# Redesigning a minibinder against a methyltransferase DNA-binding domain protein

The target is methylated-DNA-[protein]-cysteine S-methyltransferase DNA binding domain-containing protein.

Target sequence: MTDETRELIWRTVARIPPGQVATYGQVAREAGLGRRARMVGRALRSLPPGSDVPWHRVVNARGEISLPASGDSGQEQRRRLQAEGIVFSDGRIDLDRFRWQPSLDELLWGPPDP

Starting binder sequence: QSLEQLMKDLEGNVEFLMEDLMEAMEKFMNSEDTSEKALMETMEEMMYYVKNFFIDSEADIREFLQ

Here is the predicted structure of the unmutated complex.
């Protein structure tokens, strides 16, 4: 994976607003990478420490945190999402309620500036 | 999206999964911590990579078939 592709994924994830989530597949499509969800996962794991990129807002296609619950990163992801108003029901986020809708955002506020 | 493009994307995702599994195992083998707890944590991490690969791949396949 190239540095340019990694940075493209990071910029795409940075667009997810607080209180919303996206799936790895959704991020891949928004970044122009087709259906390469695993590429997104790898790019997010390569974030430098202290990055402001909101990696915590990316979840799997079932609306689940993709990290082990026994691990520190999975607990931190849950904590950050809950602080943003995300609700977990039986370990899942209701994607019908919380999924990032960039097309709807563009309808309401216009396309992002170049 | 063509079936050919779906297969290429899936193949790419398999390659990334294999890299993730290899890196997790290498991290464990290169660490100073060879305890049973460290091994079990590595195994759990690897299980999550596999689980998430199947969850996200299933979603892609369902979308293609619609």
């Amino acid at each position: 994976m190239t540095d340019e592709t990694r940075e493209l994924i990071w910029r795409t994830v940075a667009r997810i607003p607080p209180g919303q989530v996206a799936t790895y597949g959704q991020v891949a499509r928004e970044a122009g990478l087709g259906r390469r969800a695993r590429m997104v996962g790898r790019a997010l794991r390569s974030l430098p420490p202290g990055s402001d990129v909101p990696w915590h807002r990316v979840v799997n296609a079932r609306g689940e945190i993709s990290l082990p619950a026994s691990g520190d990163s999975g607990q931190e992801q849950r904590r950050r999402l809950q602080a943003e108003g995300i609700v977990f029901s039986d370990g899942r986020i209701d994607l019908d309620r919380f999924r990032w809708q960039p097309s709807l955002d563009e309808l309401l506020w216009g396309p992002p500036d170049p | 999206q063509s079936l050919e493009q779906l297969m290429k994307d899936l193949e790419g995702n398999v390659e990334f999964l294999m890299e993730d599994l290899m890196e997790a195992m290498e991290k464990f083998m290169n660490s100073e911590d060879t305890s049973e707890k460290a091994l079990m944590e590595t195994m759990e991490e690897m299980m999550y990579y596999v689980k998430n690969f199947f969850i996200d791949s299933e979603a892609d396949i369902r979308e293609f078939l619609q």

Every structure and binding outcome here is a prediction, with no laboratory measurement behind it.

## 1. Positions 16 and 63

This mutant changes F to H at position 16 and E to L at position 63. Judged against the running best, here the starting binder, its predicted hold on the target is far looser.

Binder H16 rests against target R38, M39 and R42, just as F16 did. On the binder's second helix, however, E63 formed salt bridges with target R29 and R35, whereas leucine only grazes R29. Losing those charge pairs plausibly outweighs a new salt bridge between binder D9 and target R35, although the histidine may share the blame. Neither substitution is kept.

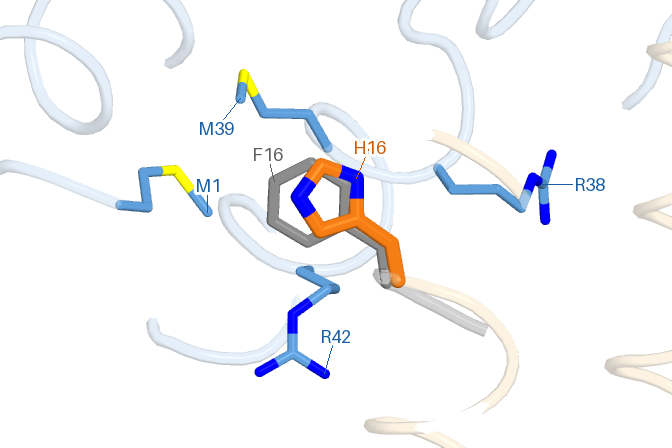
F to H at binder position 16 beside target M1, R38, M39 and R42, with the old side chain gray, the new one orange and target residues blue. These views use one predicted model apiece and draw its polar contacts as dashes; the text goes by what most predictions agree on, which may be fewer bonds.

## 2. Position 59

A to H at position 59 likely makes a much poorer binder than the running best.

Binder A59, on the second helix, only brushes target A61. The mutant cannot be placed reliably on the target, so its contacts are unknown. Perhaps a gap that accepts a methyl group has no room for an imidazole ring: light contact need not mean free space. Alanine stays.

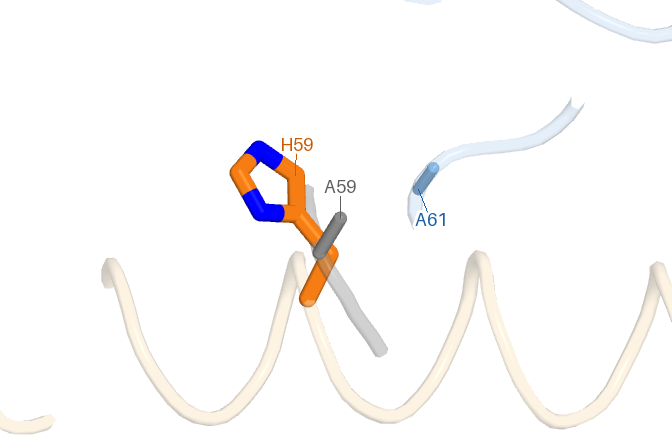
A to H at binder position 59, next to target A61.

## 3. Positions 13 and 44

With N to Y at position 13 and E to L at position 44, engagement with the target likely fades sharply.

Binder N13, on the first helix, hydrogen-bonds to the backbone of target R35, A37 and R38. Binder E44, on the second, lies against target P68 and hydrogen-bonds to S70. The mutant yields no trustworthy bound arrangement. A bulky tyrosine may fit badly where a short side chain approaches the backbone, but its effect cannot be separated from the leucine's. Both are dropped.

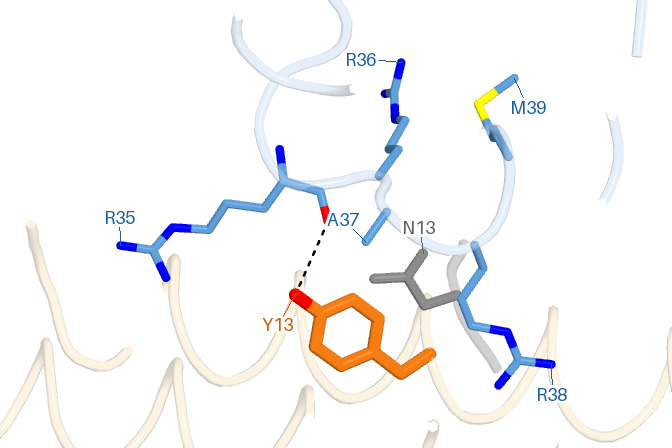
N to Y at binder position 13, with target residues R35 through M39.

## 4. Position 53

After F to W at position 53, the predicted hold is about as firm as that of the running best.

Either ring, projecting from the binder's second helix, lies against target R38. Aromatic faces are good partners for arginine's flat, positive guanidinium group, and the larger ring apparently adds little. Phenylalanine is retained.

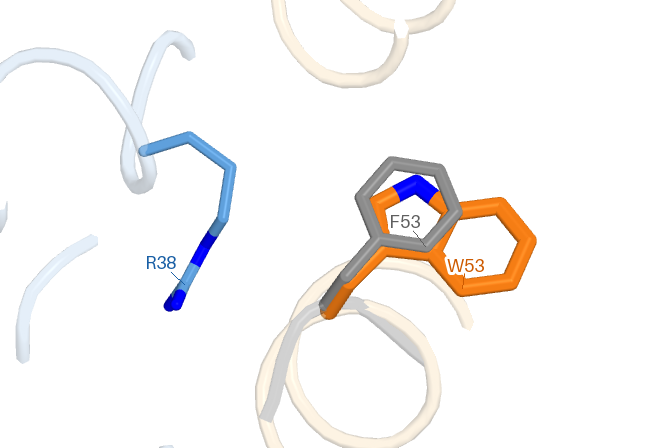
F to W at binder position 53, beside target R38.

## 5. Position 56

D to S at position 56 likely gives a far poorer binder than the running best.

Binder D56, on the second helix, forms a salt bridge with target R38, hydrogen-bonds to the backbone of A61 and nestles against A37 and N60. No dependable placement emerges for the mutant. Serine is shorter and uncharged, so it probably cannot serve the arginine and the backbone together. Aspartate stays.

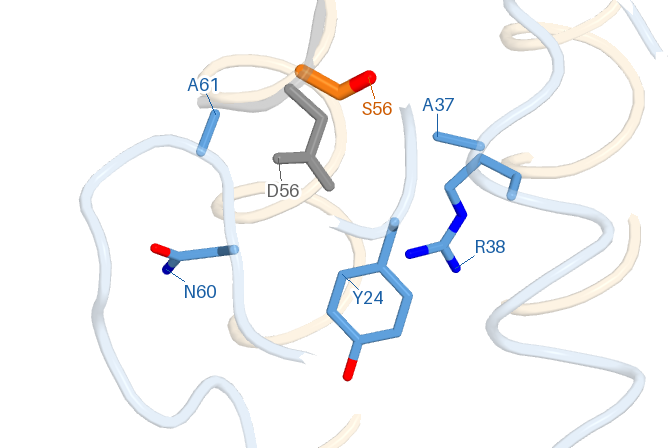
D to S at binder position 56, among target Y24, A37, R38, N60 and A61.

## 6. Positions 52 and 56

This mutant combines N to R at position 52 with D to Q at position 56. Its engagement likely weakens greatly.

Binder N52, a helical turn from D56, hydrogen-bonds to target N60 and the backbone of S66. How the mutant would sit is unresolved. Glutamine removes the charge paired with target R38, while arginine brings bulk and positive charge toward an already positive surface. Either could be harmful, and neither is adopted.

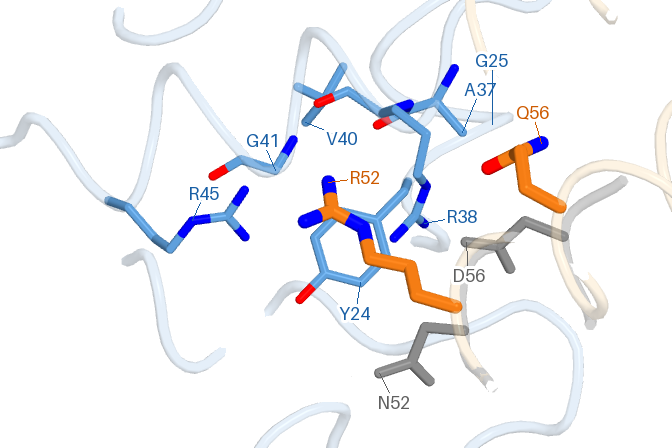
N to R at binder position 52 and D to Q at position 56, laid onto the earlier design's pose, with target residues including Y24, A37, R38 and R45.

## 7. Positions 13 and 19

Here the substitutions are N to D at position 13 and E to L at position 19. Judged against the running best, the predicted hold is firmer.

Binder D13 keeps the hydrogen bonds to the backbone of target A37 and R38 but loses the one to R35. Binder L19 leans on target R42, where glutamate made a salt bridge, and the bridge from binder E58 to target R62 also disappears.

These contacts alone do not explain the gain. Aspartate may suit the positive surroundings while preserving asparagine's shape, and leucine may favor the helix or cover the arginine's hydrocarbon stem. Both enter the running best, with the credit unassigned.

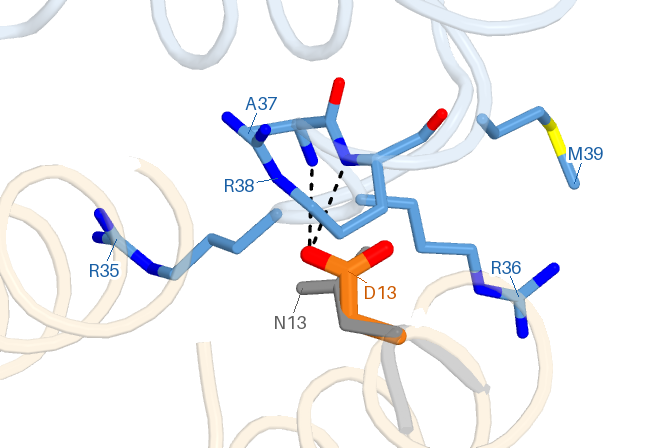
N to D at binder position 13, alongside target R35, R36, A37, R38 and M39.

## 8. Position 15

E to Q at position 15 likely leaves the binder on par with the running best.

Neither side chain makes lasting contact with the target from this spot on the first helix, which presumably explains why removing the charge matters little. Glutamate remains.

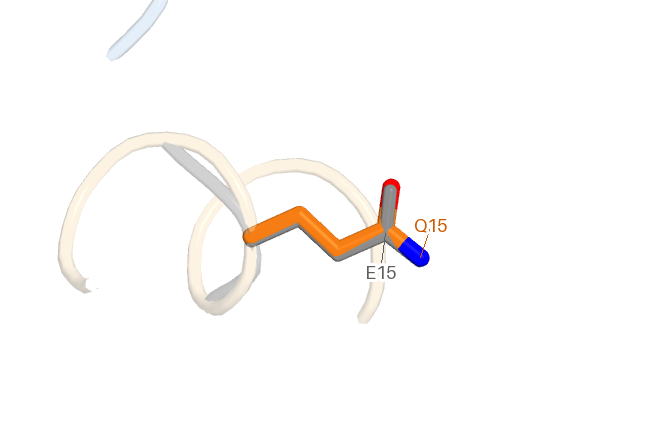
E to Q at binder position 15, with no target residue near enough to draw.

## 9. Positions 16 and 44

With F to M at position 16 and E to Q at position 44, engagement likely remains steady.

Binder M16 still meets target R38 and R42 but no longer M39. Binder Q44 stays against target P68 without the hydrogen bond to S70. Unless the substitutions offset each other, neither the aromatic ring nor that bond seems essential. The running best is unchanged.

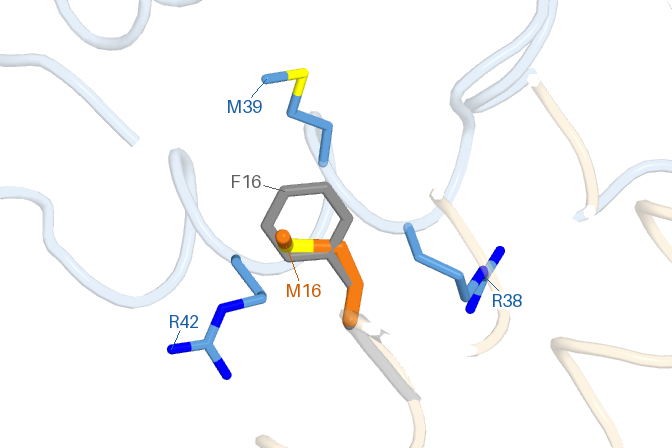
F to M at binder position 16, near target R38, M39 and R42.

## 10. Positions 20 and 44

This mutant carries D to W at position 20 and E to W at position 44. Its predicted hold is much looser than that of the running best.

Binder D20, on the first helix, forms salt bridges with target R42 and R45, while binder E44 meets the target loop at P68 and S70. The mutant has no convincing docked position. Lost charge pairing and crowding by the indole rings are both reasonable suspects. Neither tryptophan is kept.

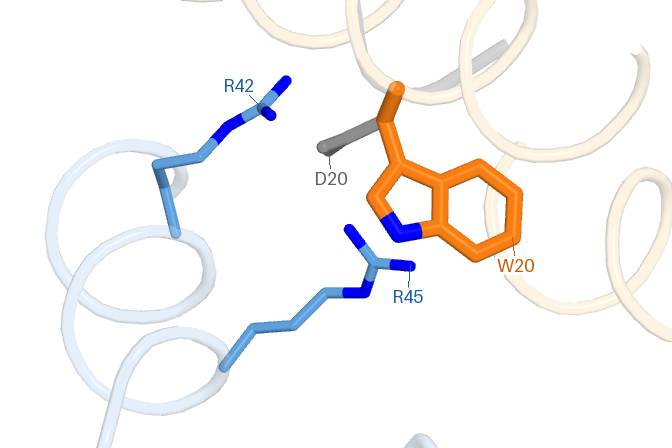
D to W at binder position 20, with target R42 and R45.

## 11. Positions 53 and 55

F to Q at position 53 together with I to A at position 55 likely produces a far poorer binder.

In the running best, binder F53 covers target R38, and binder I55 fits against the target loop of N60, A61 and R62. The mutant's placement is too uncertain to read contacts from. Both substitutions remove nonpolar surface from the second helix, which may undermine its fit. Both are discarded.

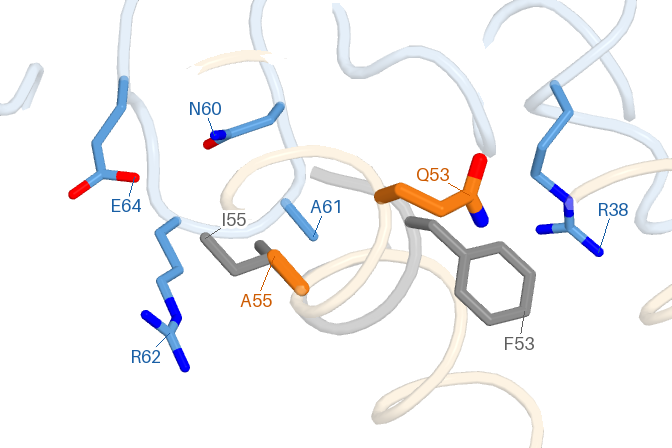
F to Q at binder position 53 and I to A at position 55, with target R38, N60, A61, R62 and E64.

## 12. Position 55

With I to V at position 55, engagement likely stays about level.

Valine touches target N60, A61 and R62 as isoleucine did, and binder E58 regains its salt bridge with target R62. A slightly smaller branched side chain appears sufficient, but it offers no clear advantage, so isoleucine stays.

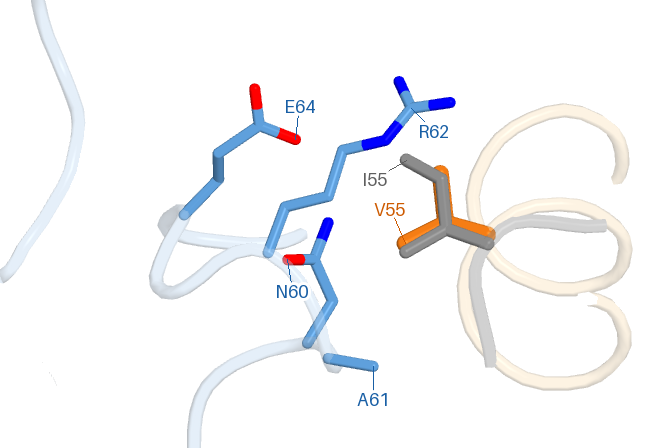
I to V at binder position 55, beside target N60, A61, R62 and E64.

## 13. Position 56

After D to E at position 56, the predicted hold is far looser than that of the running best.

Binder E56 keeps the hydrogen bond to the backbone of target A61 and now also presses against Y24, but the salt bridge with target R38 is gone. Restoring the bridge from binder E58 to target R62 does not compensate. The extra methylene probably puts the carboxylate out of register, suggesting that reach matters as well as charge. Aspartate is retained.

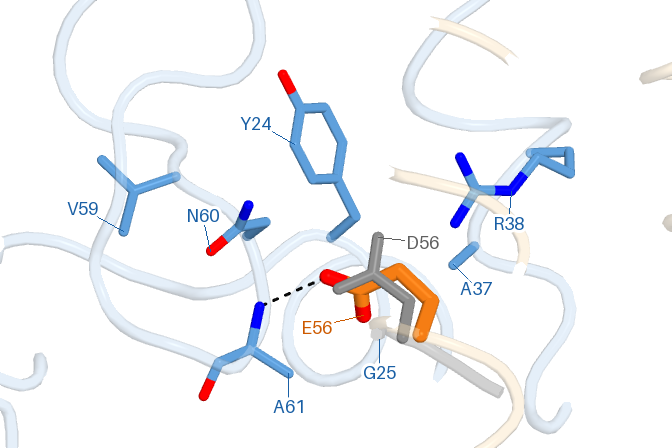
D to E at binder position 56, with target residues including Y24, A37, R38, N60 and A61.

## 14. Position 60

D to A at position 60 likely makes a better binder than the running best.

Binder D60, late in the second helix, formed a salt bridge with target R29 and touched R35. Alanine gives up the bridge but stays against target R35, and its own backbone now hydrogen-bonds to that residue. The small, helix-friendly side chain may permit a closer fit, and a salt bridge does not always repay the cost of stripping water from its charges. Alanine is carried forward.

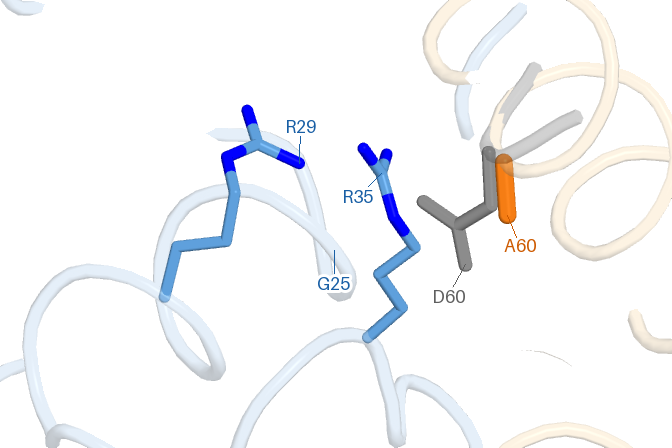
D to A at binder position 60, near target G25, R29 and R35.

## 15. Positions 9 and 20

With D to Y at position 9 and D to E at position 20, engagement likely falls steeply.

On the first helix, binder D9 hydrogen-bonded to the backbone of target R35 and paired with R36. Tyrosine merely lies against target G34 and R36. Binder E20 keeps the salt bridge to target R45 but loses the one to R42, and binder Q1 loses touch with target R35. Both sites surrender polar contacts, so either could be responsible. Both aspartates stay.

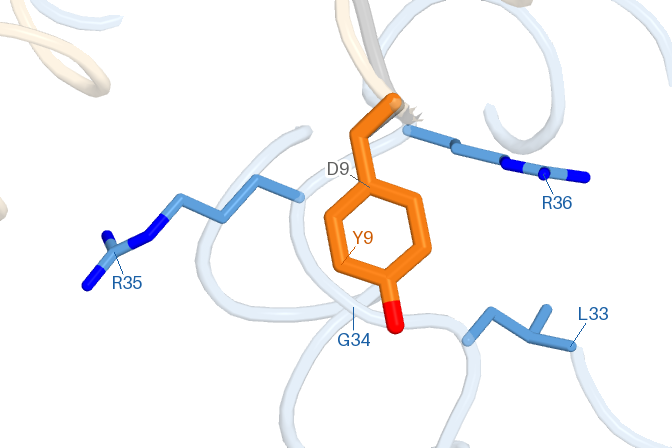
D to Y at binder position 9, beside target L33, G34, R35 and R36.

## 16. Position 16

This mutant changes F to D at position 16. Judged against the running best, its predicted hold is firmer.

Binder D16 still contacts target R38 and R42, and adds a salt bridge to R36 and a hydrogen bond to the backbone of M39. Target R36 also gains a salt bridge with binder D13 and a hydrogen bond with the backbone of binder G12, while losing its bridge to binder D9. The short carboxylate seems to organize a polar network that phenylalanine, histidine and methionine do not supply. It is kept.

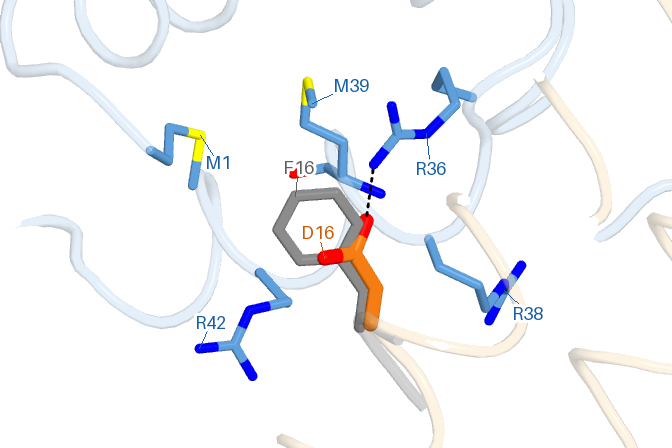
F to D at binder position 16, with target M1, R36, R38, M39 and R42.

## The overall best design

The best design carries N to D at position 13, F to D at position 16, E to L at position 19 and D to A at position 60. It is predicted to bind far better than the start, and its interface is modelled with confidence.

Final binder sequence: QSLEQLMKDLEGDVEDLMLDLMEAMEKFMNSEDTSEKALMETMEEMMYYVKNFFIDSEAAIREFLQ

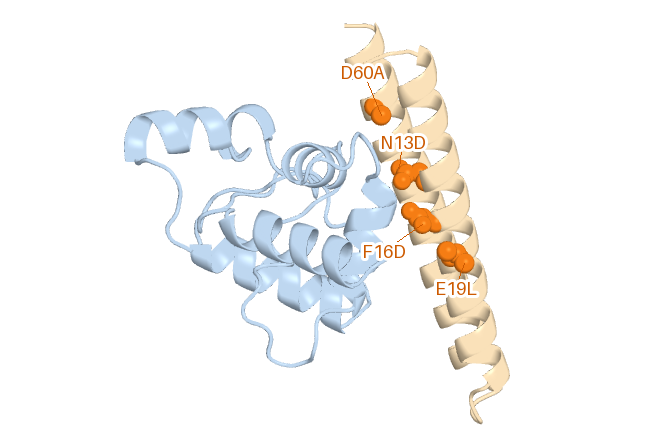
The whole final complex, with the target pale blue, the binder pale orange and side chains that differ from the start as orange spheres.

## What this target wants from a binder

The predictions favor short acidic side chains that meet the target's arginines and, where possible, its backbone too. On the binder's first helix, D9, D13 and D16 engage the target stretch from R35 to M39, while binder D20 pairs with target R42 and R45. On the second helix, D56 is the clearest requirement, since neither serine nor glutamate replaces it.

Around these anchors, the models support an aromatic ring at binder position 53, a branched nonpolar residue at 55 and, on evidence from paired substitutions only, asparagine at 52 and glutamate at 63. Binder E23, Y48, Y49 and K51 also make contacts but are untested.

Acid is not favored everywhere: alanine is preferred at binder position 60, and leucine is accommodated at 19. The predictions argue against histidine at 59 and, less directly, against bulky rings at 9, 13 and 20. Above all, they discourage treating aspartate and glutamate as interchangeable against this target.